# Designing a minibinder against a PemK/MazF family toxin

The target is a type II toxin-antitoxin system PemK/MazF family toxin from Actinocatenispora.

Target sequence: MTIGVIPRVGQTVYLGAEASPQFRARPIQLLITSPPQPSTIDAAEHRAAAEARWLLLTGWELDPRGQRVLHRTVSARAAGISILPDRT

Starting binder: MSAREKRIRRIFAEAVADMARRGKALSPKQERILAEFRRRFIEIVKNIAGDTEPIEADDWHGLVQNTLNTLPKADVAEILPPVREILRALQQ

A model of the two together, with the target as the first chain:
Amino acid sequence: MTIGVIPRVGQTVYLGAEASPQFRARPIQLLITSPPQPSTIDAAEHRAAAEARWLLLTGWELDPRGQRVLHRTVSARAAGISILPDRT
Amino acid sequence: MSAREKRIRRIFAEAVADMARRGKALSPKQERILAEFRRRFIEIVKNIAGDTEPIEADDWHGLVQNTLNTLPKADVAEILPPVREILRALQQ
């Protein structure tokens, strides 16, 4: 339910067209397993993830049942990441 | 060959030439890695946006980074400067 905030390890994100053209036709959910990093293209010694427009997200892609199916690193526009609510 | 692919190839060639004019000519190893990057990049762009779907300036960043993600880290390091130039040109 949060947009524009850097996801933390353990949060699940929704990535669709707003996050990347890669996900326009097939959005995914990703369970974050490592702290997000600035995009490699934009990486500078002093640039923090909070300042980057594009992030590298590492985590488990989830299937429709919520099962972990693939551990991957993807690129996403920070402003287009939707952090899903916790299951509580 | 599509007009988009022709534009991409021209941008790659111009970036390499610009770097050479600035005294930063690529080594043969860097040229080989960049050629493989170009091949993968063209395929990724075609798979996601075809030959004709408009690609916004900021979306080029994601497509370039997606392509870099397919290469070993050591190879990425070899070509990052020309790739930055190419991205800048794509976004114009």

All structures and binding effects here are computed rather than measured, and they may be mistaken.

## I48A + L68V

Q: The starting binder is the template, the design to beat. What does I48A + L68V, in its helices 2 and 3, do?

A: The variant ranks far worse and is dropped. Binder I48 lay against target P21 and Q22; alanine keeps P21 and makes a backbone hydrogen bond to target R24, but loses Q22. Valine gives up L68's contact with target I41, and binder L80 leaves target T40. Both replacements remove hydrophobic surface, so either could be responsible.

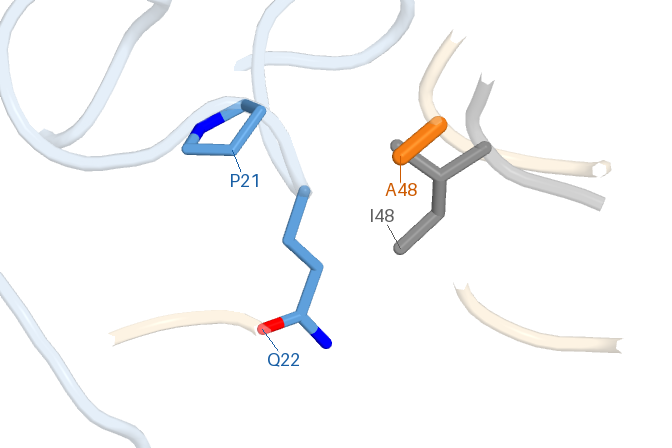
I48A beside target P21 and Q22, with the old side chain gray, the new one orange and target residues blue. Here and below, any dashes link polar atoms that lie close in one sampled model; only those that persist from model to model count as bonds in the text.

## D59I + Q65T

Q: How does D59I + Q65T, in binder helix 3, compare with the template?

A: It ranks better and becomes the template. Isoleucine keeps D59's contact with target P21, whose ring suits a nonpolar neighbor, but forfeits the salt bridge to target R77. Threonine touches only target S39, whereas Q65 hydrogen-bonded around target S39, T40 and I41. Binder D58 and H61 gain hydrogen bonds to target W54 and D42, respectively. With other contacts lost, the gain has no obvious single source.

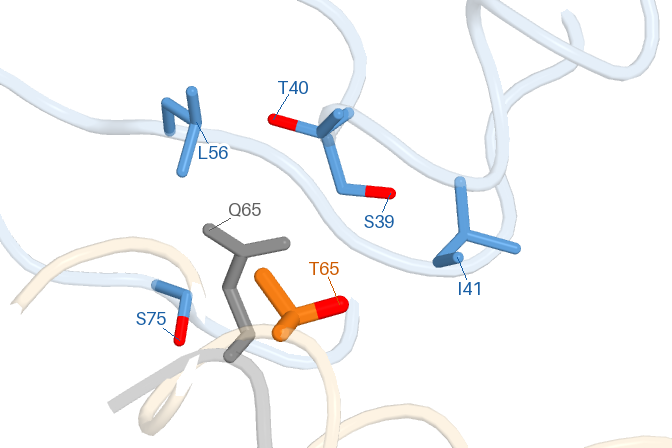
Q65T with target S39, T40, I41, L56 and S75.

## E53R + L63M

Q: What follows from E53R in a binder loop, together with L63M in helix 3?

A: The pair is predicted to be damaging, so the template stays. Binder E53 only grazed target R24, but arginine puts a positive charge near that positive side chain. Neither leucine nor methionine at 63 holds a steady target contact here. Repulsion is a plausible cause, though it is not tested alone.

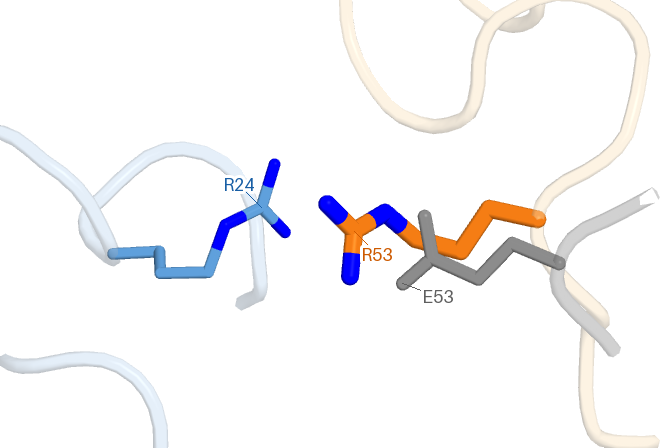
E53R near target R24.

## G62I

Q: What happens when binder helix 3 receives G62I?

A: By the model, this variant is far less likely to bind, and it is set aside. Binder G62 just brushes target W54 and S75, and with isoleucine the binder cannot be placed reliably. Glycine probably lets the helix approach closely, leaving no room for a branched side chain.

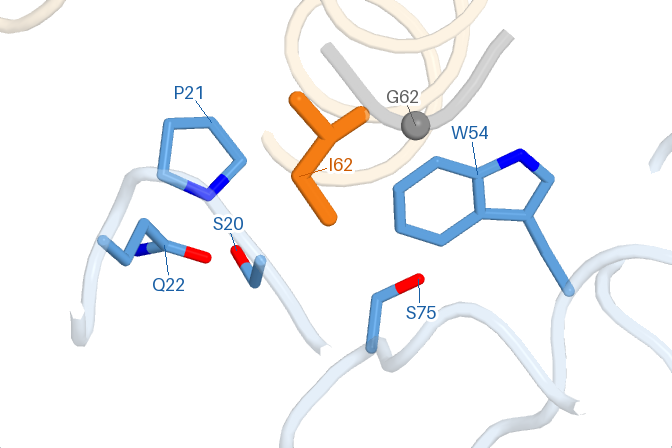
G62I among target S20, P21, Q22, W54 and S75.

## H61R + N66D

Q: How does the binder fare with H61R + N66D, both in helix 3?

A: It ranks far worse, and neither replacement is kept. Binder H61 hydrogen-bonded to target S39 and D42 while resting against I41 and W54; binder N66 hydrogen-bonded to target Q22 and S75. The variant has no dependable bound structure. Arginine may fit poorly in the ring's place, or aspartate may miss the amide's hydrogen-bond donor.

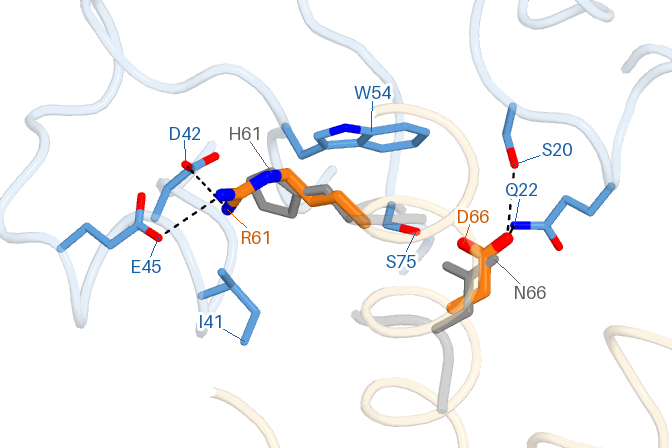
H61R and N66D with target S20, Q22, I41, D42, E45, W54 and S75.

## I48V + D58M

Q: What is the effect of I48V + D58M, in binder helices 2 and 3?

A: A much weaker binder is expected, leaving the template unchanged. Binder D58 formed salt bridges with target R53 and R77 and hydrogen-bonded to W54. Methionine has no charge to offer those arginines, and valine shortens the side chain against target P21 and Q22. Either could explain why the model finds no convincing placement.

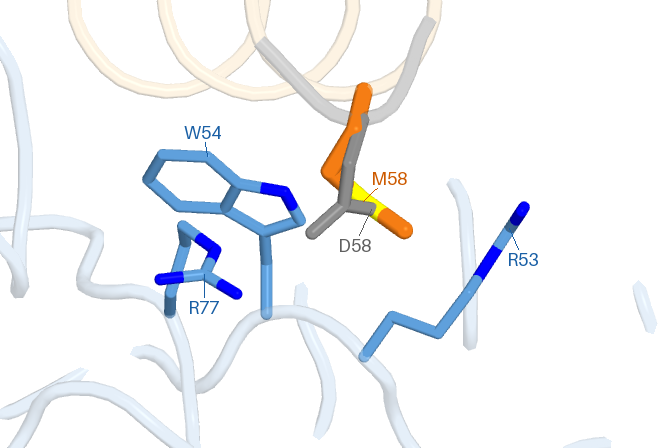
D58M with target R53, W54 and R77.

## E53S + D58N

Q: How does E53S + D58N, which neutralizes two binder acids, compare?

A: It ranks far worse and is discarded. The binding arrangement becomes uncertain. Asparagine resembles binder D58 in shape but cannot form its salt bridges with target R53 and R77. Since binder E53 had only marginal contact with target R24, position 58 is the likelier cause, although the pair does not prove it.

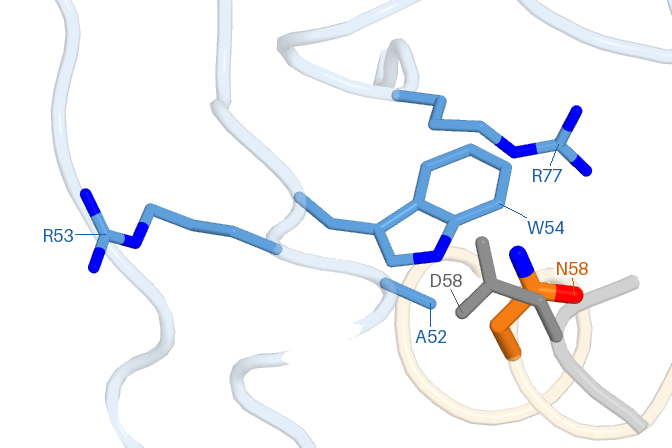
D58N with target A52, R53, W54 and R77.

## L63R

Q: What does L63R do in binder helix 3?

A: The replacement is predicted to be severely damaging, and leucine stays. Binder L63 has no steady target contact in this template, yet with arginine the model cannot settle on a complex. The contacts do not explain this. Leucine touched target P21 in the starting design, so a charge may be unwelcome near that nonpolar ring.

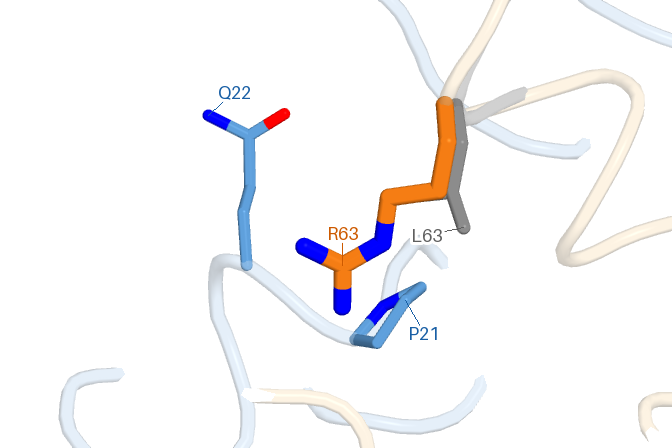
L63R laid onto the template's pose, near target P21 and Q22.

## D58Q + V64F

Q: Where does D58Q + V64F, in binder helix 3, rank?

A: Far worse than the template, which is retained. Glutamine removes the charge that paired with target R53 and R77, while phenylalanine adds bulk where binder V64 met target I41. No reliable complex emerges, so lost attraction and crowding both remain possible.

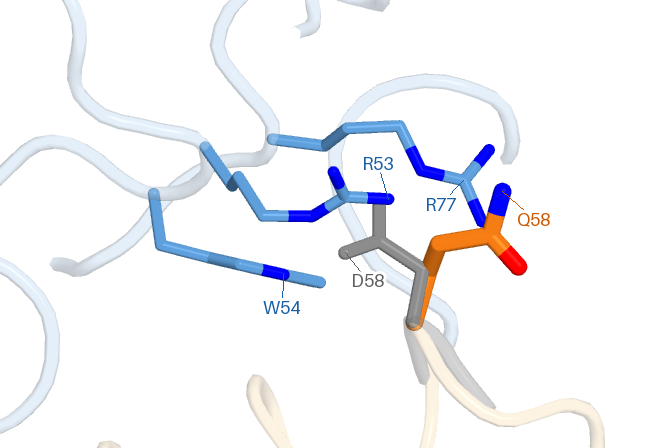
D58Q laid onto the template's pose, with target R53, W54 and R77.

## I59D

Q: What happens when I59D restores the binder's original aspartate?

A: The change is predicted to be tolerated, with no clear gain, so the template keeps isoleucine. Aspartate still touches target P21 and recovers the salt bridge with target R77, while binder T65 gains contact with target S75. In this setting, a salt bridge and a nonpolar side chain appear to serve about equally well.

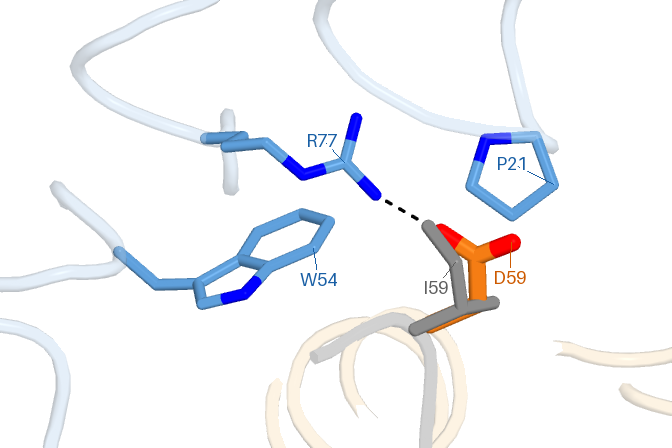
I59D with target P21, W54 and R77.

## D58E

Q: What does D58E, which lengthens the binder's side chain and keeps its charge, do?

A: The model makes this variant far less likely to bind, and aspartate remains. Glutamate keeps the salt bridge to target R77 and the backbone hydrogen bond to target W54. It loses the salt bridge to target R53 and the side-chain hydrogen bond to W54. Charge alone seems insufficient: the site probably needs aspartate's shorter reach too.

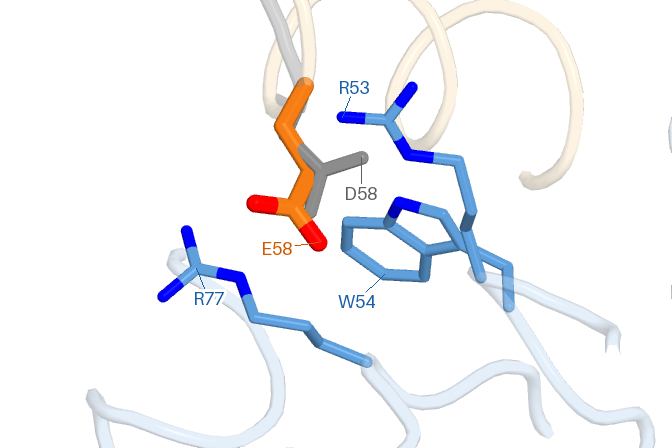
D58E with target R53, W54 and R77.

## T65Q

Q: What happens when T65Q restores the binder's original glutamine?

A: It is predicted to be advantageous, and the variant becomes the template. Threonine reached only target S39. Glutamine also lies against target T40, L56 and S75 and hydrogen-bonds to T40's side chain and backbone, which plausibly outweighs binder H61's lost bond to target D42.

This template differs from the start only by D59I, so that replacement is favorable alongside Q65. Its neutral showing alongside T65 suggests that the two positions influence each other.

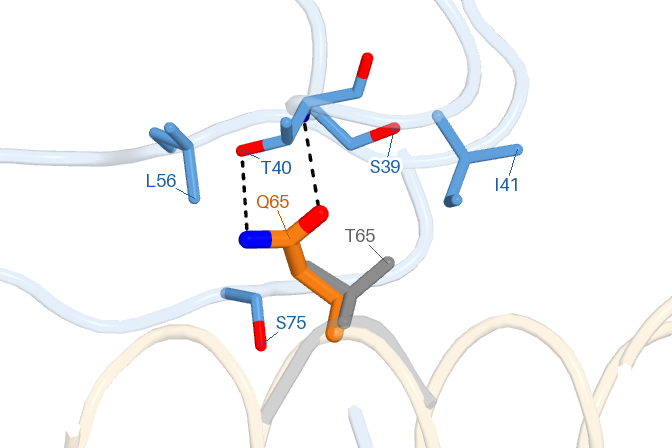
T65Q with target S39, T40, I41, L56 and S75.

## E53M + Q65H

Q: How does E53M + Q65H, in the binder's loop and helix 3, fare?

A: This is expected to be a far weaker binder and is not carried forward. Its position on the target is unresolved. Histidine's rigid ring may be unable to reproduce binder Q65's hydrogen bonds to target T40. Methionine also removes the negative charge near target R24, so the loss cannot be assigned to either alone.

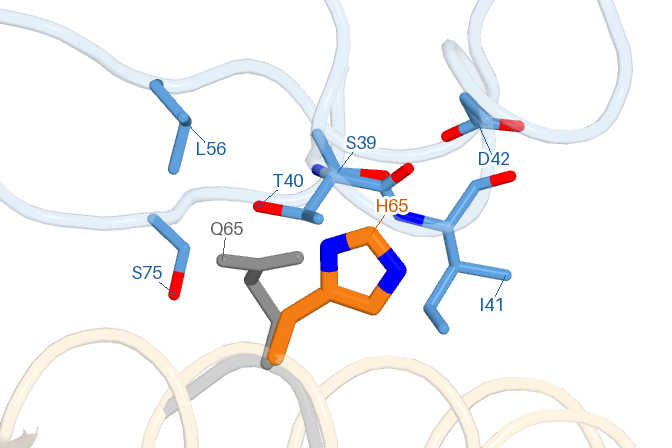
Q65H laid onto the template's pose, with target S39, T40, I41, D42, L56 and S75.

## I59W + L87V

Q: What comes of I59W + L87V, in binder helices 3 and 4?

A: The variant ranks far worse, and the template stands. Tryptophan extends beyond target P21 to E18, A19, S20, W54 and R77, and valine keeps L87's contact with target I41. Binder D58 stops packing against target W54 and binder L68 leaves target T40, though other contacts appear. The large ring may disturb the fit, or valine may fill its space poorly; broader contact does not guarantee a better design.

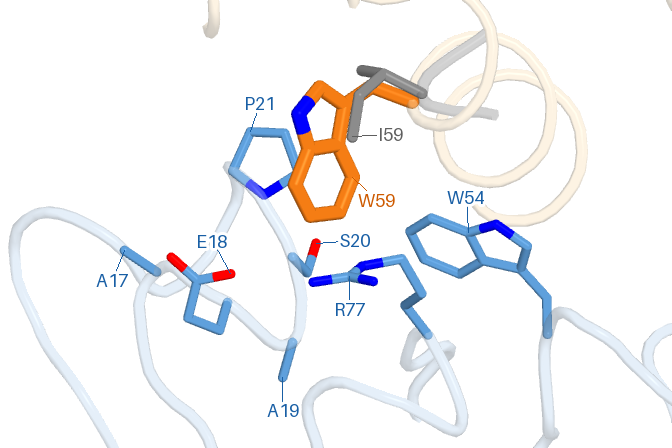
I59W with target A17, E18, A19, S20, P21, W54 and R77.

## N66M

Q: What is the effect of N66M in binder helix 3?

A: The ranking is essentially unchanged, so the template keeps asparagine. Binder N66 hydrogen-bonded to target S75, whereas methionine rests against target Q22. The trade looks even, suggesting that this hydrogen bond is replaceable.

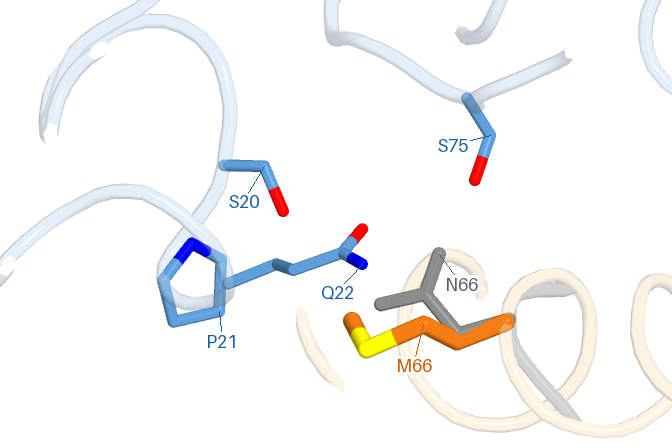
N66M with target S20, P21, Q22 and S75.

## A49Y + N66Q

Q: How does A49Y + N66Q, in binder helices 2 and 3, compare?

A: By the model it is more likely to bind, and it becomes the template. Binder A49 had no steady target contact, but tyrosine reaches target P21 and R24; aromatic rings suit both proline and arginine. Glutamine trades the bond to target S75 for contact with Q22. Binder E53 gains a salt bridge to target R24 and binder L63 meets target P21, while binder V64 and R84 lose contacts with target I41 and A44, respectively. Methionine made a similar trade at 66 without benefit, which hints at tyrosine, but neither replacement is isolated.

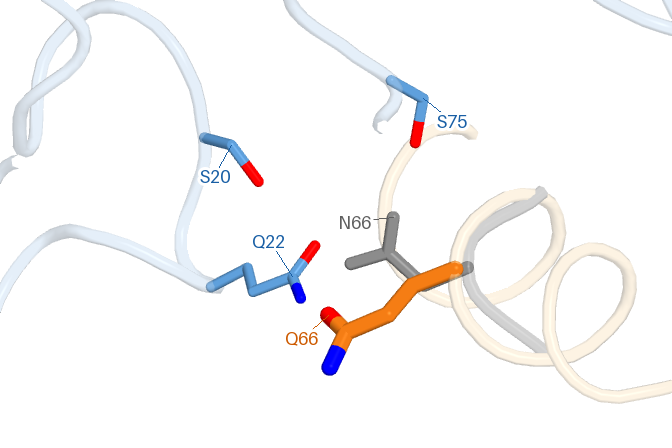
N66Q with target S20, Q22 and S75.

## E53R + D58N

Q: What does E53R + D58N, in the binder's loop and helix 3, do to this template?

A: The combination is predicted to be highly damaging and is dropped. Arginine turns binder E53's salt bridge with target R24 into a meeting of like charges. Asparagine keeps the backbone hydrogen bond to target W54 but loses D58's side-chain bond to it and the salt bridge to target R77. Both changes probably make the binder a poorer match for the target's arginines.

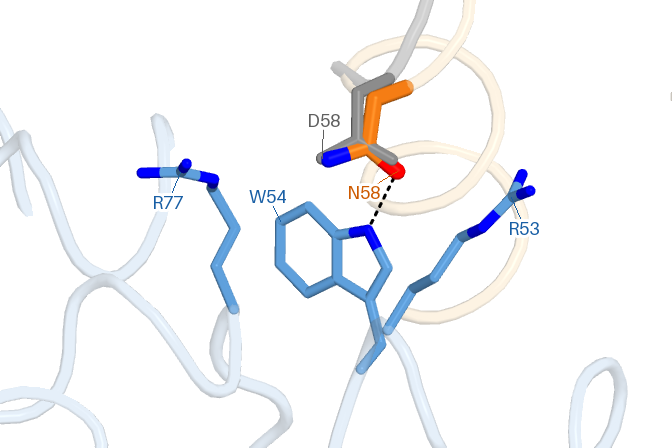
D58N with target R53, W54 and R77.

## G62K + L68F

Q: How does the binder fare with G62K + L68F in helix 3?

A: It ranks far worse, so both replacements are left out. The model offers no trustworthy placement. Lysine adds a long side chain where binder G62 skimmed target W54 and S75, and phenylalanine enlarges the residue against target T40. Crowding at 62 would agree with G62I, though phenylalanine may contribute.

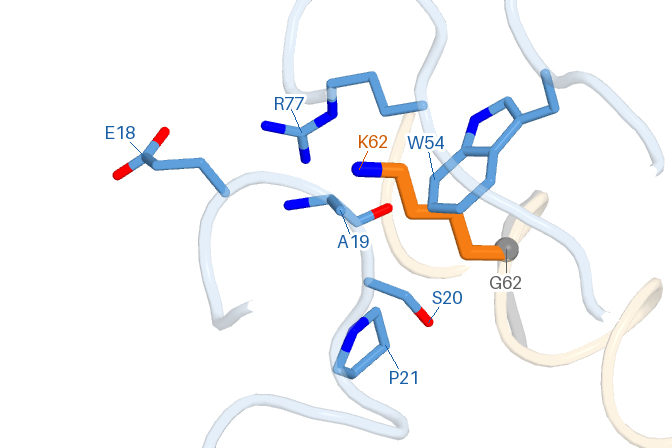
G62K laid onto the template's pose, with target E18, A19, S20, P21, W54 and R77.

## I59M + V76L

Q: What follows from I59M + V76L, in binder helices 3 and 4?

A: The pair is predicted to be tolerated without improvement, and the template stays. Methionine keeps target P21 and adds W54, while leucine, like V76, only skirts target T40. Binder D58 loses a hydrogen bond to target W54 but packs against R77, and binder L80 gains target A44. These small shifts appear to cancel.

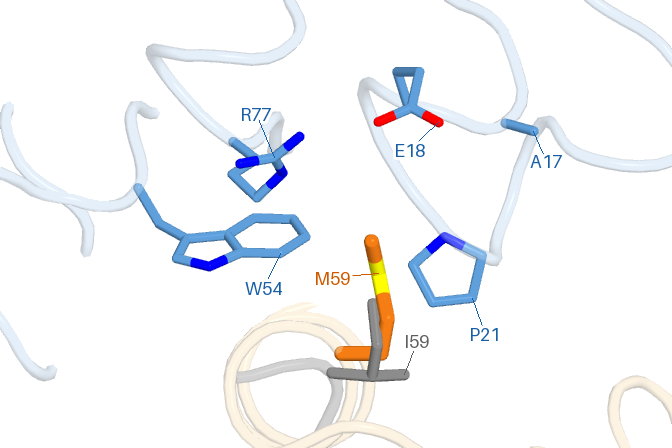
I59M with target A17, E18, P21, W54 and R77.

## What this target wants from a binder

The best design carries A49Y + D59I + N66Q. It ranks far better than the start, and its predicted interface is confident.

Final binder: MSAREKRIRRIFAEAVADMARRGKALSPKQERILAEFRRRFIEIVKNIYGDTEPIEADIWHGLVQQTLNTLPKADVAEILPPVREILRALQQ

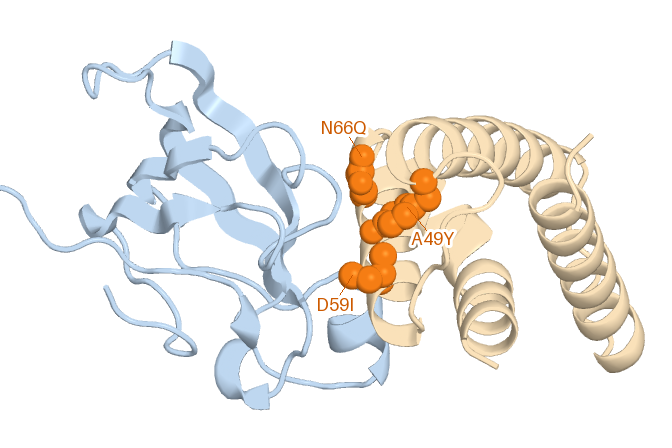
The final complex, with the target pale blue, the binder pale orange and side chains that differ from the start as orange spheres.

The predictions favor a binder centered on helix 3, with aspartate at 58 facing target W54 and R77. Every variant replacing it ranks far worse, including glutamate alone. They also favor glycine at 62, probably for close approach, and glutamine over threonine at 65, where it hydrogen-bonds to target T40. Binder H61 sits against target S39, I41 and W54, and binder N69 bonds to target S75, though neither is tested alone.

Around target P21, the favored binder offers nonpolar and aromatic surface through I48, Y49, I59 and L63, with acidic E53 beside target R24. Binder L68, L80 and L87 cover target T40 and I41, and binder R84 pairs with target E45. Positions 59 and 66 allow some variety, including methionine.

The predictions argue most directly against bulk at 62, arginine at 63 and a longer acid at 58. Paired replacements also caution against positive charge near target R24, tryptophan at 59, and smaller side chains at 48, 68 and 87.